The target is an acyl-CoA thioester hydrolase from Pedobacter.

Target sequence: MYAHETTLRVRYGETDAMGYVYHGNYAEWLEVARVELLREIGMPYTCFEELDIIMPVREMSIRYLKPAHYDELITIRTFLDQLPALRVQLRYELYNEGKELISTAQVLLVPYDRSRKRPCLPPEHFLKLLNPYFGEVVPENLLEYL

Starting antibody Fv, numbered sequentially along each chain: VH: QVQLQQSGPELVRPGASVKMSCKASGYDFTDYIMHWVKQRPGQALEWIGMIVPINGKVTLNQKFRGKATLNVDKSSNTAYMQLSSLTSEDSAVYYCARMVGEKDYWGQGTTLTVSS VL: DIQMTQSPASLSASVGETVTITCRASENVFKDLTWYQQKQGKSPQLLVYNIDNLKEGVPSRFSGSGSGTQFSLKINSLQPEDFGGYFCQHLSNSRSTFGGGTKLEVK

Predicted starting complex, target first:
């Protein structure tokens, strides 16, 4: 399992007239956390673009448990529970300053090779950077999960 | 068949530095994080830090910042730890280890004695 | 940093007895909880990983349990080879902490 933690402070423009964060802004927070996770691993999203590979979101689900408010510090824990393959599944937990769970989320990405116009595996170097955290050997010539 | 072979015992004076090695065999060295652990006689295990061999990324326990330096040589499948500014508190057995679920393996330990 | 409080620090028992060692984390460690056995003068040996998974070859008299911040290692019907040191560990991709250890001695 790979886990990453990002913190962000709720901005005034993210709240509604009731002082609560608008639910649509949570999706942007998940993107921030995902981008920073990739950077920490050592293969930021720009490296995928150089390989002509994109990572479109196929599915997203967000469960809202407690509200968030202007100027709160939100902690986002992002999890890769499994080594990515044709699918990249991310699990999220969001906490307020009181360490209460305020939201959970799931995001499913499907790596896509733009030059070949089809889904693909993540780049081999990306899998090699992650493999130490999962304890699986990924054969260079075979991904048995295909 | 997985082995982590550590360098031999070291006897050093206070203020010196020491570099110890951990040679890996029986697996692809770049696929697994290498950890370093300290154990003083009769005391608990203390995590020093880890290194990711494929890119050399190091994460240290805050207590060991400025004390321990971790490196790898991918061509020889060897991890290194250097300890600097040695004191009697650094006298311990030092382990290298691979800590991934069931695929957990430890070196035999390197005994460091710091004496005046 | 996460603190791992292990108890008891020492424990005397007879062959055939059942013992329980506990480990408390200062915060939620999810499933990142491991148990080791260490014989005097030897490297630690893995017993249990991810709370309750026995390493292949570890006798079924060993069992791990717990969740969140409270964890236990249970040894049913102690054998002569079970005496020695026991440690819990939390390990993530960014930090690790060992418990203080338990010395299991023959009564």
């Amino acid at each position: 399992m790979y886990a990453h933690e990002t913190t962000l402070r709720v901005r005034y423009g993210e709240t509604d007239a009731m002082g609560y964060v608008y639910h649509g802004n949570y999706a942007e927070w998940l993107e921030v956390a995902r981008v920073e996770l990739l950077r920490e691993i050592g293969m930021p999203y720009t490296c995928f673009e150089e390989l002509d590979i994109i990572m479109p979101v196929r599915e997203m689900s967000i469960r809202y448990l407690k509200p968030a408010h202007y100027d709160e510090l939100i902690t986002i824990r992002t999890f890769l529970d499994q080594l990515p393959a044709l699918r990249v599944q991310l699990r999220y937990e969001l906490y307020n300053e009181g360490k209460e769970l305020i939201s959970t989320a799931q995001v499913l990405l499907v790596p896509y090779d733009r030059s070949r116009k089809r889904p693909c595996l993540p780049p081999e170097h990306f899998l090699k950077l992650l493999n130490p955290y999962f304890g699986e050997v990924v054969p260079e010539n075979l991904l048995e999960y295909l | 068949q997985v082995q982590l072979q550590q360098s031999g015992p070291e006897l050093v004076r206070p203020g010196a530095s020491v570099k110890m090695s951990c040679k890996a065999s029986g697996y692809d060295f770049t696929d697994y994080i290498m950890h370093w652990v300290k154990q003083r006689p009769g005391q608990a295990l203390e995590w020093i830090g880890m290194i990711v061999p494929i890119n050399g990324k190091v994460t240290l326990n805050q207590k060991f910042r400025g004390k321990a330096t971790l490196n790898v040589d991918k061509s020889s499948n060897t991890a290194y730890m250097q300890l600097s500014s040695l004191t009697s508190e650094d006298s311990a057995v030092y382990y290298c280890a691979r800590m991934v679920g069931e695929k957990d393996y430890w070196g035999q330990g390197t005994t460091l004695t710091v004496s005046s | 940093d996460i603190q791992m409080t292990q108890s008891p620090a020492s424990l005397s028992a007879s062959v055939g007895e059942t013992v329980t060692i506990t480990c408390r984390a200062s915060e939620n460690v999810f499933k990142d909880l491991t148990w080791y056995q260490q014989k005097q003068g030897k490297s630690p040996q893995l017993l249990v990983y991810n709370i309750d998974n026995l390493k292949e070859g570890v006798p079924s008299r060993f069992s791990g349990s717990g969740s969140g911040t409270q964890f236990s290692l249970k040894i049913n019907s102690l054998q002569p080879e079970d005496f020695g040191g026991y440690f819990c560990q939390h390990l993530s991709n960014s930090r690790s902490t060992f418990g203080g250890g338990t010395k299991l001695e023959v009564k």

Every structure and every effect on binding described here is a computational prediction, not a measurement.

The first step combines VH I54L and K57I in CDR-H2 with VL N93I in CDR-L3; relative to the starting design, predicted binding deteriorates. Neither design settles into a reliable position on the target, so no contacts explain the loss. The starting design remains the running best.

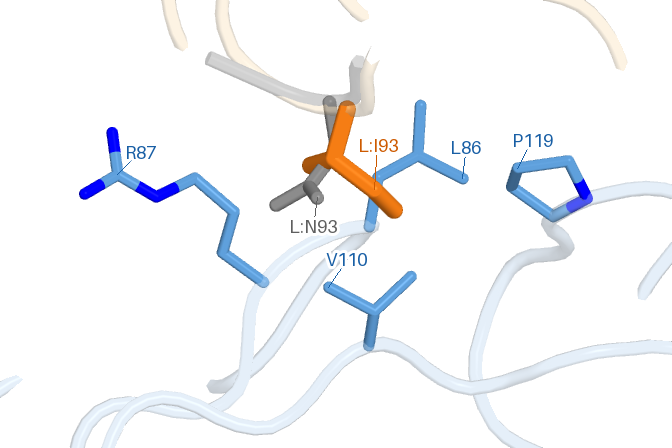
VL N93I near target Leu86, Arg87, Val110 and Pro119, with the old binder laid onto the new pose, the old side chain in gray, the new one in orange and target residues in blue. The close-ups each come from a single predicted structure, whose polar contacts are dashed; the description keeps to bonds found in a majority of the models.

With VH D31N and Y32H in CDR-H1 and VH K103Y in CDR-H3, the modelled grip on the target loosens. These changes remove a negative and a positive charge and redistribute aromatic rings, but the placement is still too uncertain to say which matters. None is kept.

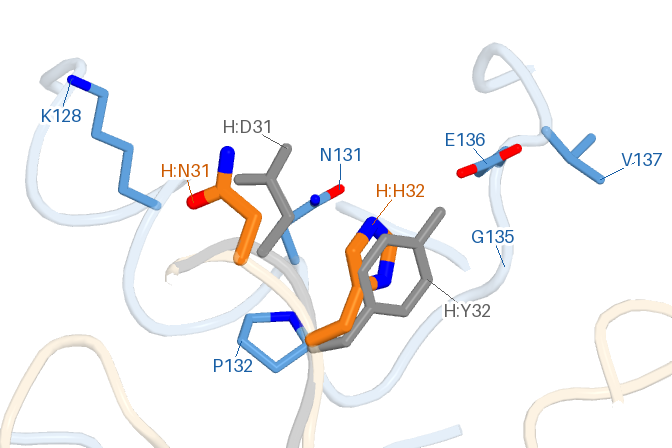
VH Y32H and D31N with target Lys128, Asn131, Pro132 and Gly135 to Val137.

If VH M99R is engineered into CDR-H3, the target is predicted to find the binder a looser partner. A charged arginine can be hard to accommodate in place of a hydrophobic methionine, though there is no dependable complex against which to check that idea. VH Met99 stays.

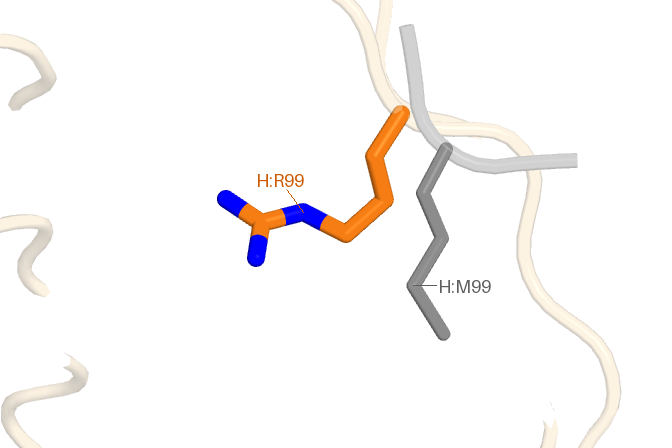
VH M99R, with no target residue close enough to be drawn.

For the VH I33A variant, we'd expect binding to be weaker than the running best's. Alanine removes most of a branched hydrophobic side chain from CDR-H1. That may cost packing surface, but contacts cannot be assigned before or after the change, and VH Ile33 is retained.

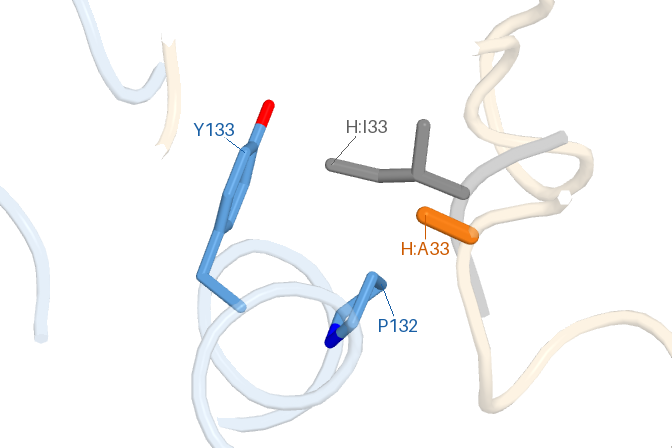
VH I33A with target Pro132 and Tyr133.

The next step is VL N93Q in CDR-L3; relative to the running best, predicted binding deteriorates. Glutamine keeps the amide and sets it one carbon farther out. With neither design reliably placed, the cause is unclear, and the change is dropped.

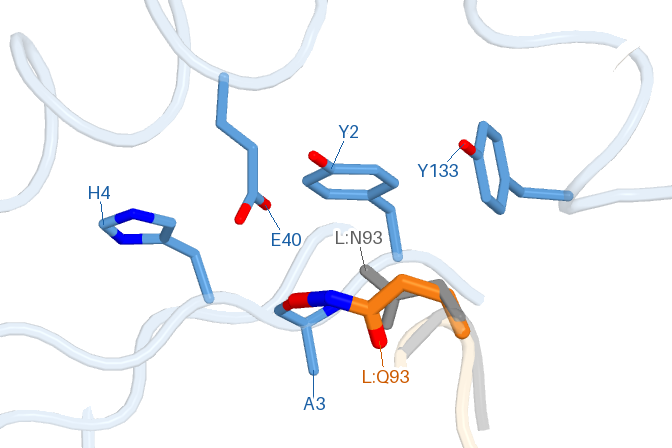
VL N93Q with target Tyr2, Ala3, His4, Glu40 and Tyr133.

With VL F30S in CDR-L1, the modelled grip on the target tightens. The Fv now takes up a well-defined position, with VL Ser30 just brushing Arg91 and Glu93 on a target strand. Contact this light is unlikely to supply much attraction. More plausibly, a neutral polar side chain sits beside these charged residues more easily than a bulky phenyl ring. This variant becomes the running best.

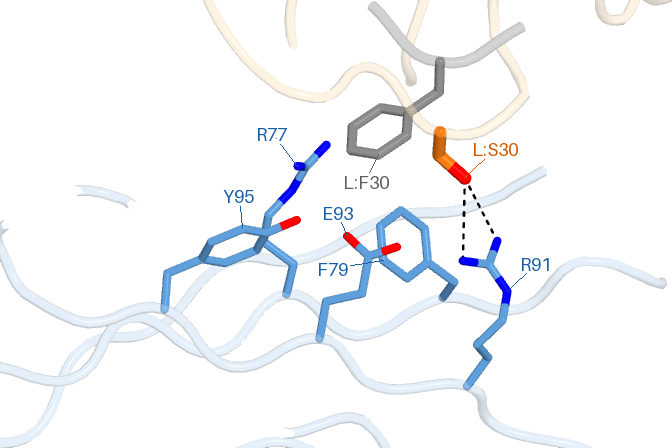
VL F30S with target Arg77, Phe79, Arg91, Glu93 and Tyr95.

If VH D31N alone is introduced into CDR-H1, the target is predicted to find the binder an essentially unchanged partner. VH Asp31 forms a salt bridge with target Lys128, whereas the neutral asparagine hydrogen-bonds to target Asn131 in the same helical stretch. One polar contact seems to make up for the other, and the running best stays as it is.

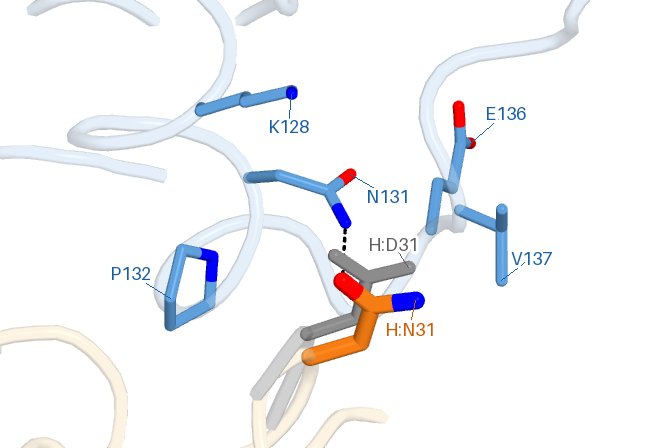
VH D31N with target Lys128, Asn131, Pro132, Glu136 and Val137.

For the variant with VH K57I and VL S30D, we'd expect binding to be far weaker than the running best's. Beforehand, VH Lys57 grazes target Tyr2 and Glu40, and VL Ser30 grazes target Arg91 and Glu93; afterwards, the Fv has no reliable placement. Removing a positive charge near one glutamate and adding a negative charge near another could both hurt, but this step does not separate them. Both changes are discarded.

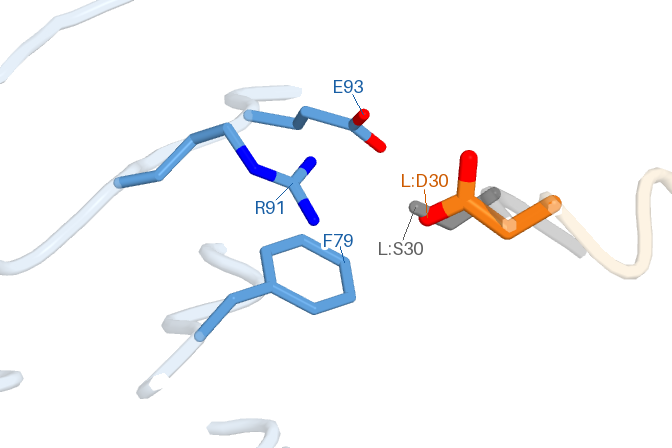
VL S30D with target Phe79, Arg91 and Glu93.

The next step pairs VL S30Q with VL N93S; relative to the running best, predicted binding improves greatly. Where serine hardly reached the target, VL Gln30 lies against target Met1 and Phe79 and hydrogen-bonds to Glu93, a role that suits a longer, uncharged amide. VL Ser93 gives up the asparagine's packing on target Ala3, but keeps the hydrogen bond to that residue's backbone and the contacts with Tyr2 and Tyr133. Elsewhere, VH Lys57 gains a salt bridge with target Glu40, while VH Asp31 loses its own with target Lys128. The gain belongs to the pair, and both changes are carried forward.

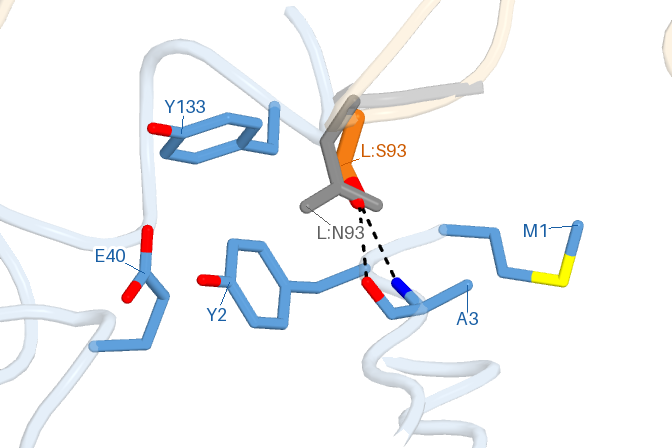
VL N93S with target Met1, Tyr2, Ala3, Glu40 and Tyr133.

With VH D31N, VH G101D and VL D32Y together, the computed grip tightens. In CDR-L1, VL Asp32 only skims target Met1, whereas the tyrosine rests against it and hydrogen-bonds to target Asp81. A ring bearing a hydroxyl plausibly suits these hydrophobic and acidic loop residues better than a carboxylate does. VH residue 31 remains at the fringe, near target Asn131 and Pro132, and VH residue 101 in CDR-H3 makes no lasting target contact in either form.

Packing also appears between VH Val100 and target Phe134, and between VL Ser92 and target Met1, while VL Gln30 leaves Met1 and the VH Lys57 salt bridge is lost. The tyrosine offers the most visible explanation, but it is not tested alone. All three changes join the running best.

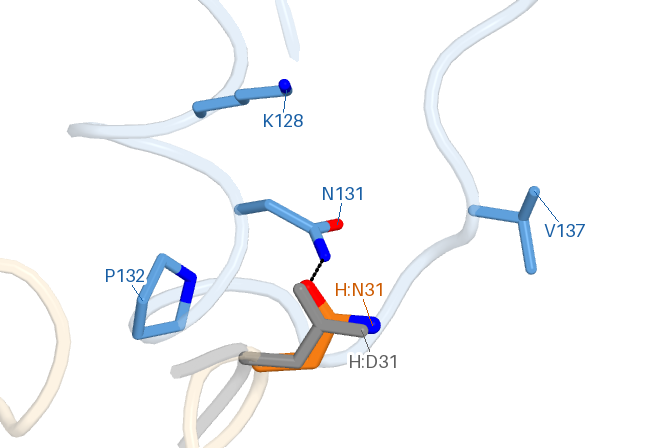
VH D31N with target Lys128, Asn131, Pro132 and Val137.

If VH I33Y is engineered into this binder, the target is predicted to find it a much looser partner. VH Ile33 nestles against Pro132 and Tyr133 on a target helix, and with tyrosine the complex loses its defined arrangement. The ring is probably too large for this spot. Since alanine also fared worse in the starting design, a medium-sized aliphatic side chain appears to fit best, and isoleucine stays.

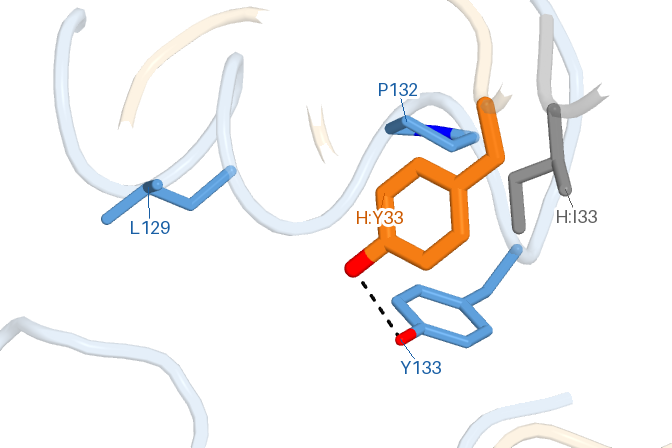
VH I33Y with target Leu129, Pro132 and Tyr133.

For the variant with VH Y32Q and I54L, we'd expect binding to be far weaker than the running best's. VH Tyr32 lies against target Gly135, where the lack of a side chain can let a flat ring approach the backbone; glutamine only brushes Gly135 and Glu136. VH Leu54 meets target Lys128 as the isoleucine does. Farther away, VL Gln30 loses a hydrogen bond it makes to target Arg91 in the running best, and VL Glu27 gains a salt bridge with target Arg77. Losing the ring is a likely cause, though the leucine may contribute. Neither change is kept.

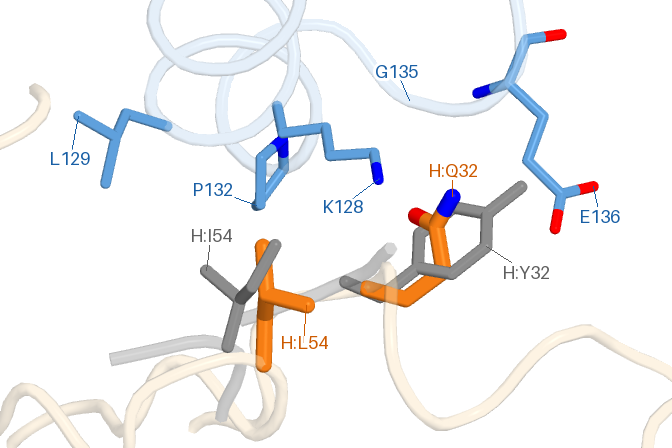
VH Y32Q and I54L with target Lys128, Leu129, Pro132, Gly135 and Glu136.

The next step combines VH K103S with VL Y32H; relative to the running best, predicted binding deteriorates. VH Lys103 hydrogen-bonds to the backbone of target Gly135, which the short serine does not reach. VL His32 still leans on target Met1 but lacks the tyrosine's hydrogen bond to Asp81, and VL Ser92 no longer packs against Met1. Each change removes a hydrogen bond, so either could account for the decline. The running best is unchanged.

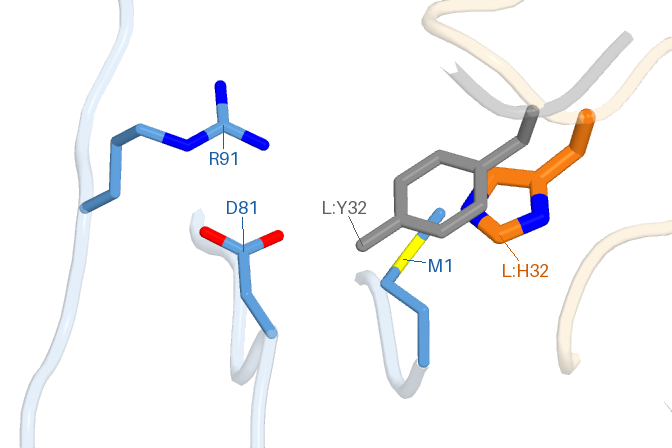
VL Y32H with target Met1, Asp81 and Arg91.

With VH N31S, VL Y32N and VL S93R, the modelled grip loosens sharply, and the Fv can no longer be placed reliably. VH Asn31 has only glancing contacts to lose. VL Tyr32, however, engages target Met1 and Asp81, and VL Ser93 sits against target Tyr2, Tyr133 and the Ala3 backbone. Removing the ring, or forcing a long arginine into the serine's place, could disrupt this patch. All three changes are dropped.

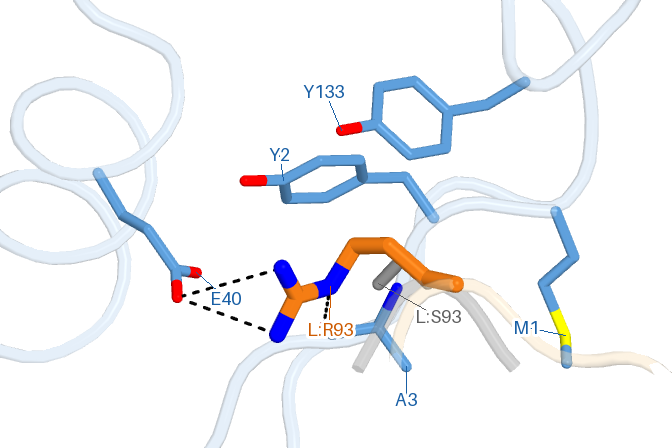
VL S93R with target Met1, Tyr2, Ala3, Glu40 and Tyr133.

If VH N31M and I33F are built into CDR-H1, the target is expected to find the binder a far looser partner. The light contacts of VH Asn31 and the packing of VH Ile33 on target Pro132 and Tyr133 give way to an ill-defined complex. This echoes VH I33Y and suggests again that an aromatic ring does not fit, although the methionine may share the blame. Neither change is adopted.

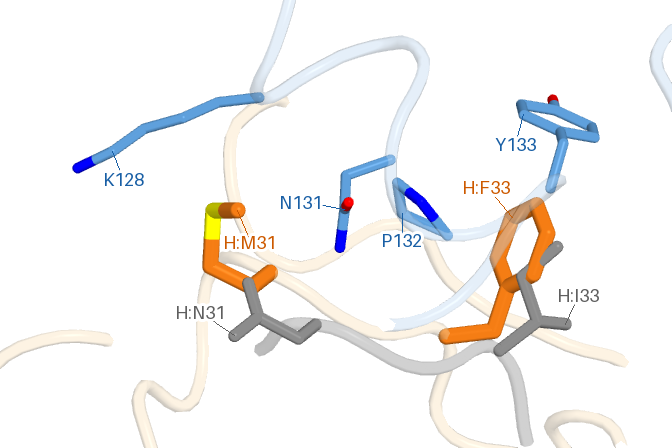
VH N31M and I33F with target Lys128, Asn131, Pro132 and Tyr133.

The best design overall carries VH D31N and G101D with VL F30Q, D32Y and N93S. It has a well-defined modelled interface and is predicted to bind far better than the starting Fv.

Final sequence: VH: QVQLQQSGPELVRPGASVKMSCKASGYDFTNYIMHWVKQRPGQALEWIGMIVPINGKVTLNQKFRGKATLNVDKSSNTAYMQLSSLTSEDSAVYYCARMVDEKDYWGQGTTLTVSS VL: DIQMTQSPASLSASVGETVTITCRASENVQKYLTWYQQKQGKSPQLLVYNIDNLKEGVPSRFSGSGSGTQFSLKINSLQPEDFGGYFCQHLSSSRSTFGGGTKLEVK

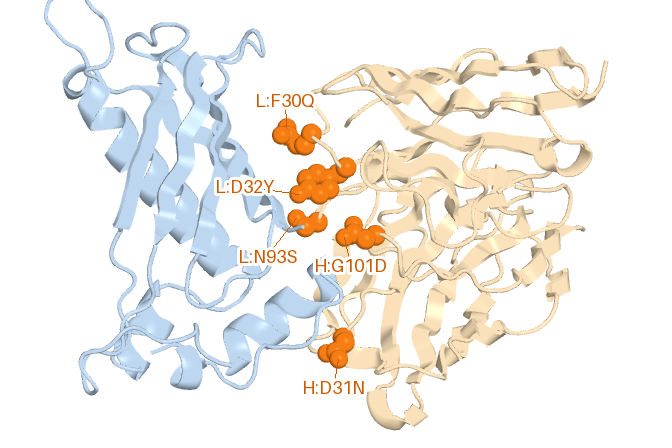
The whole final complex, with the target in pale blue, the binder in pale orange and the side chains that differ from the start as orange spheres.

The predictions favor a binder whose VL covers the target's N-terminus and nearby strands. At VL 30 they prefer a neutral polar side chain with some reach, such as glutamine, which meets target Phe79, Arg91 and Glu93. At VL 32 they favor tyrosine, serving both target Met1 and Asp81, and at VL 93 a small hydrogen-bonding serine beside target Tyr2, Ala3 and Tyr133. These three residues arrived in combined steps, so their individual shares are uncertain.

For VH, which covers the target from Lys128 to Gly135, the predictions favor aliphatic side chains at Ile33 and Val52 against target Pro132 and Tyr133, with VH Ile54 on target Lys128 and VH Val100 on target Phe134. Around target Gly135 they favor the ring of VH Tyr32 and the long hydrogen-bond donor VH Lys103, while VH Lys57 adds a hydrogen bond to target Tyr2. VH 31 accepts either aspartate or asparagine. They argue against aromatic rings or alanine at VH 33, phenylalanine and possibly a negative charge at VL 30, larger side chains at VL 93, and giving up the tyrosine at position 32 of either chain.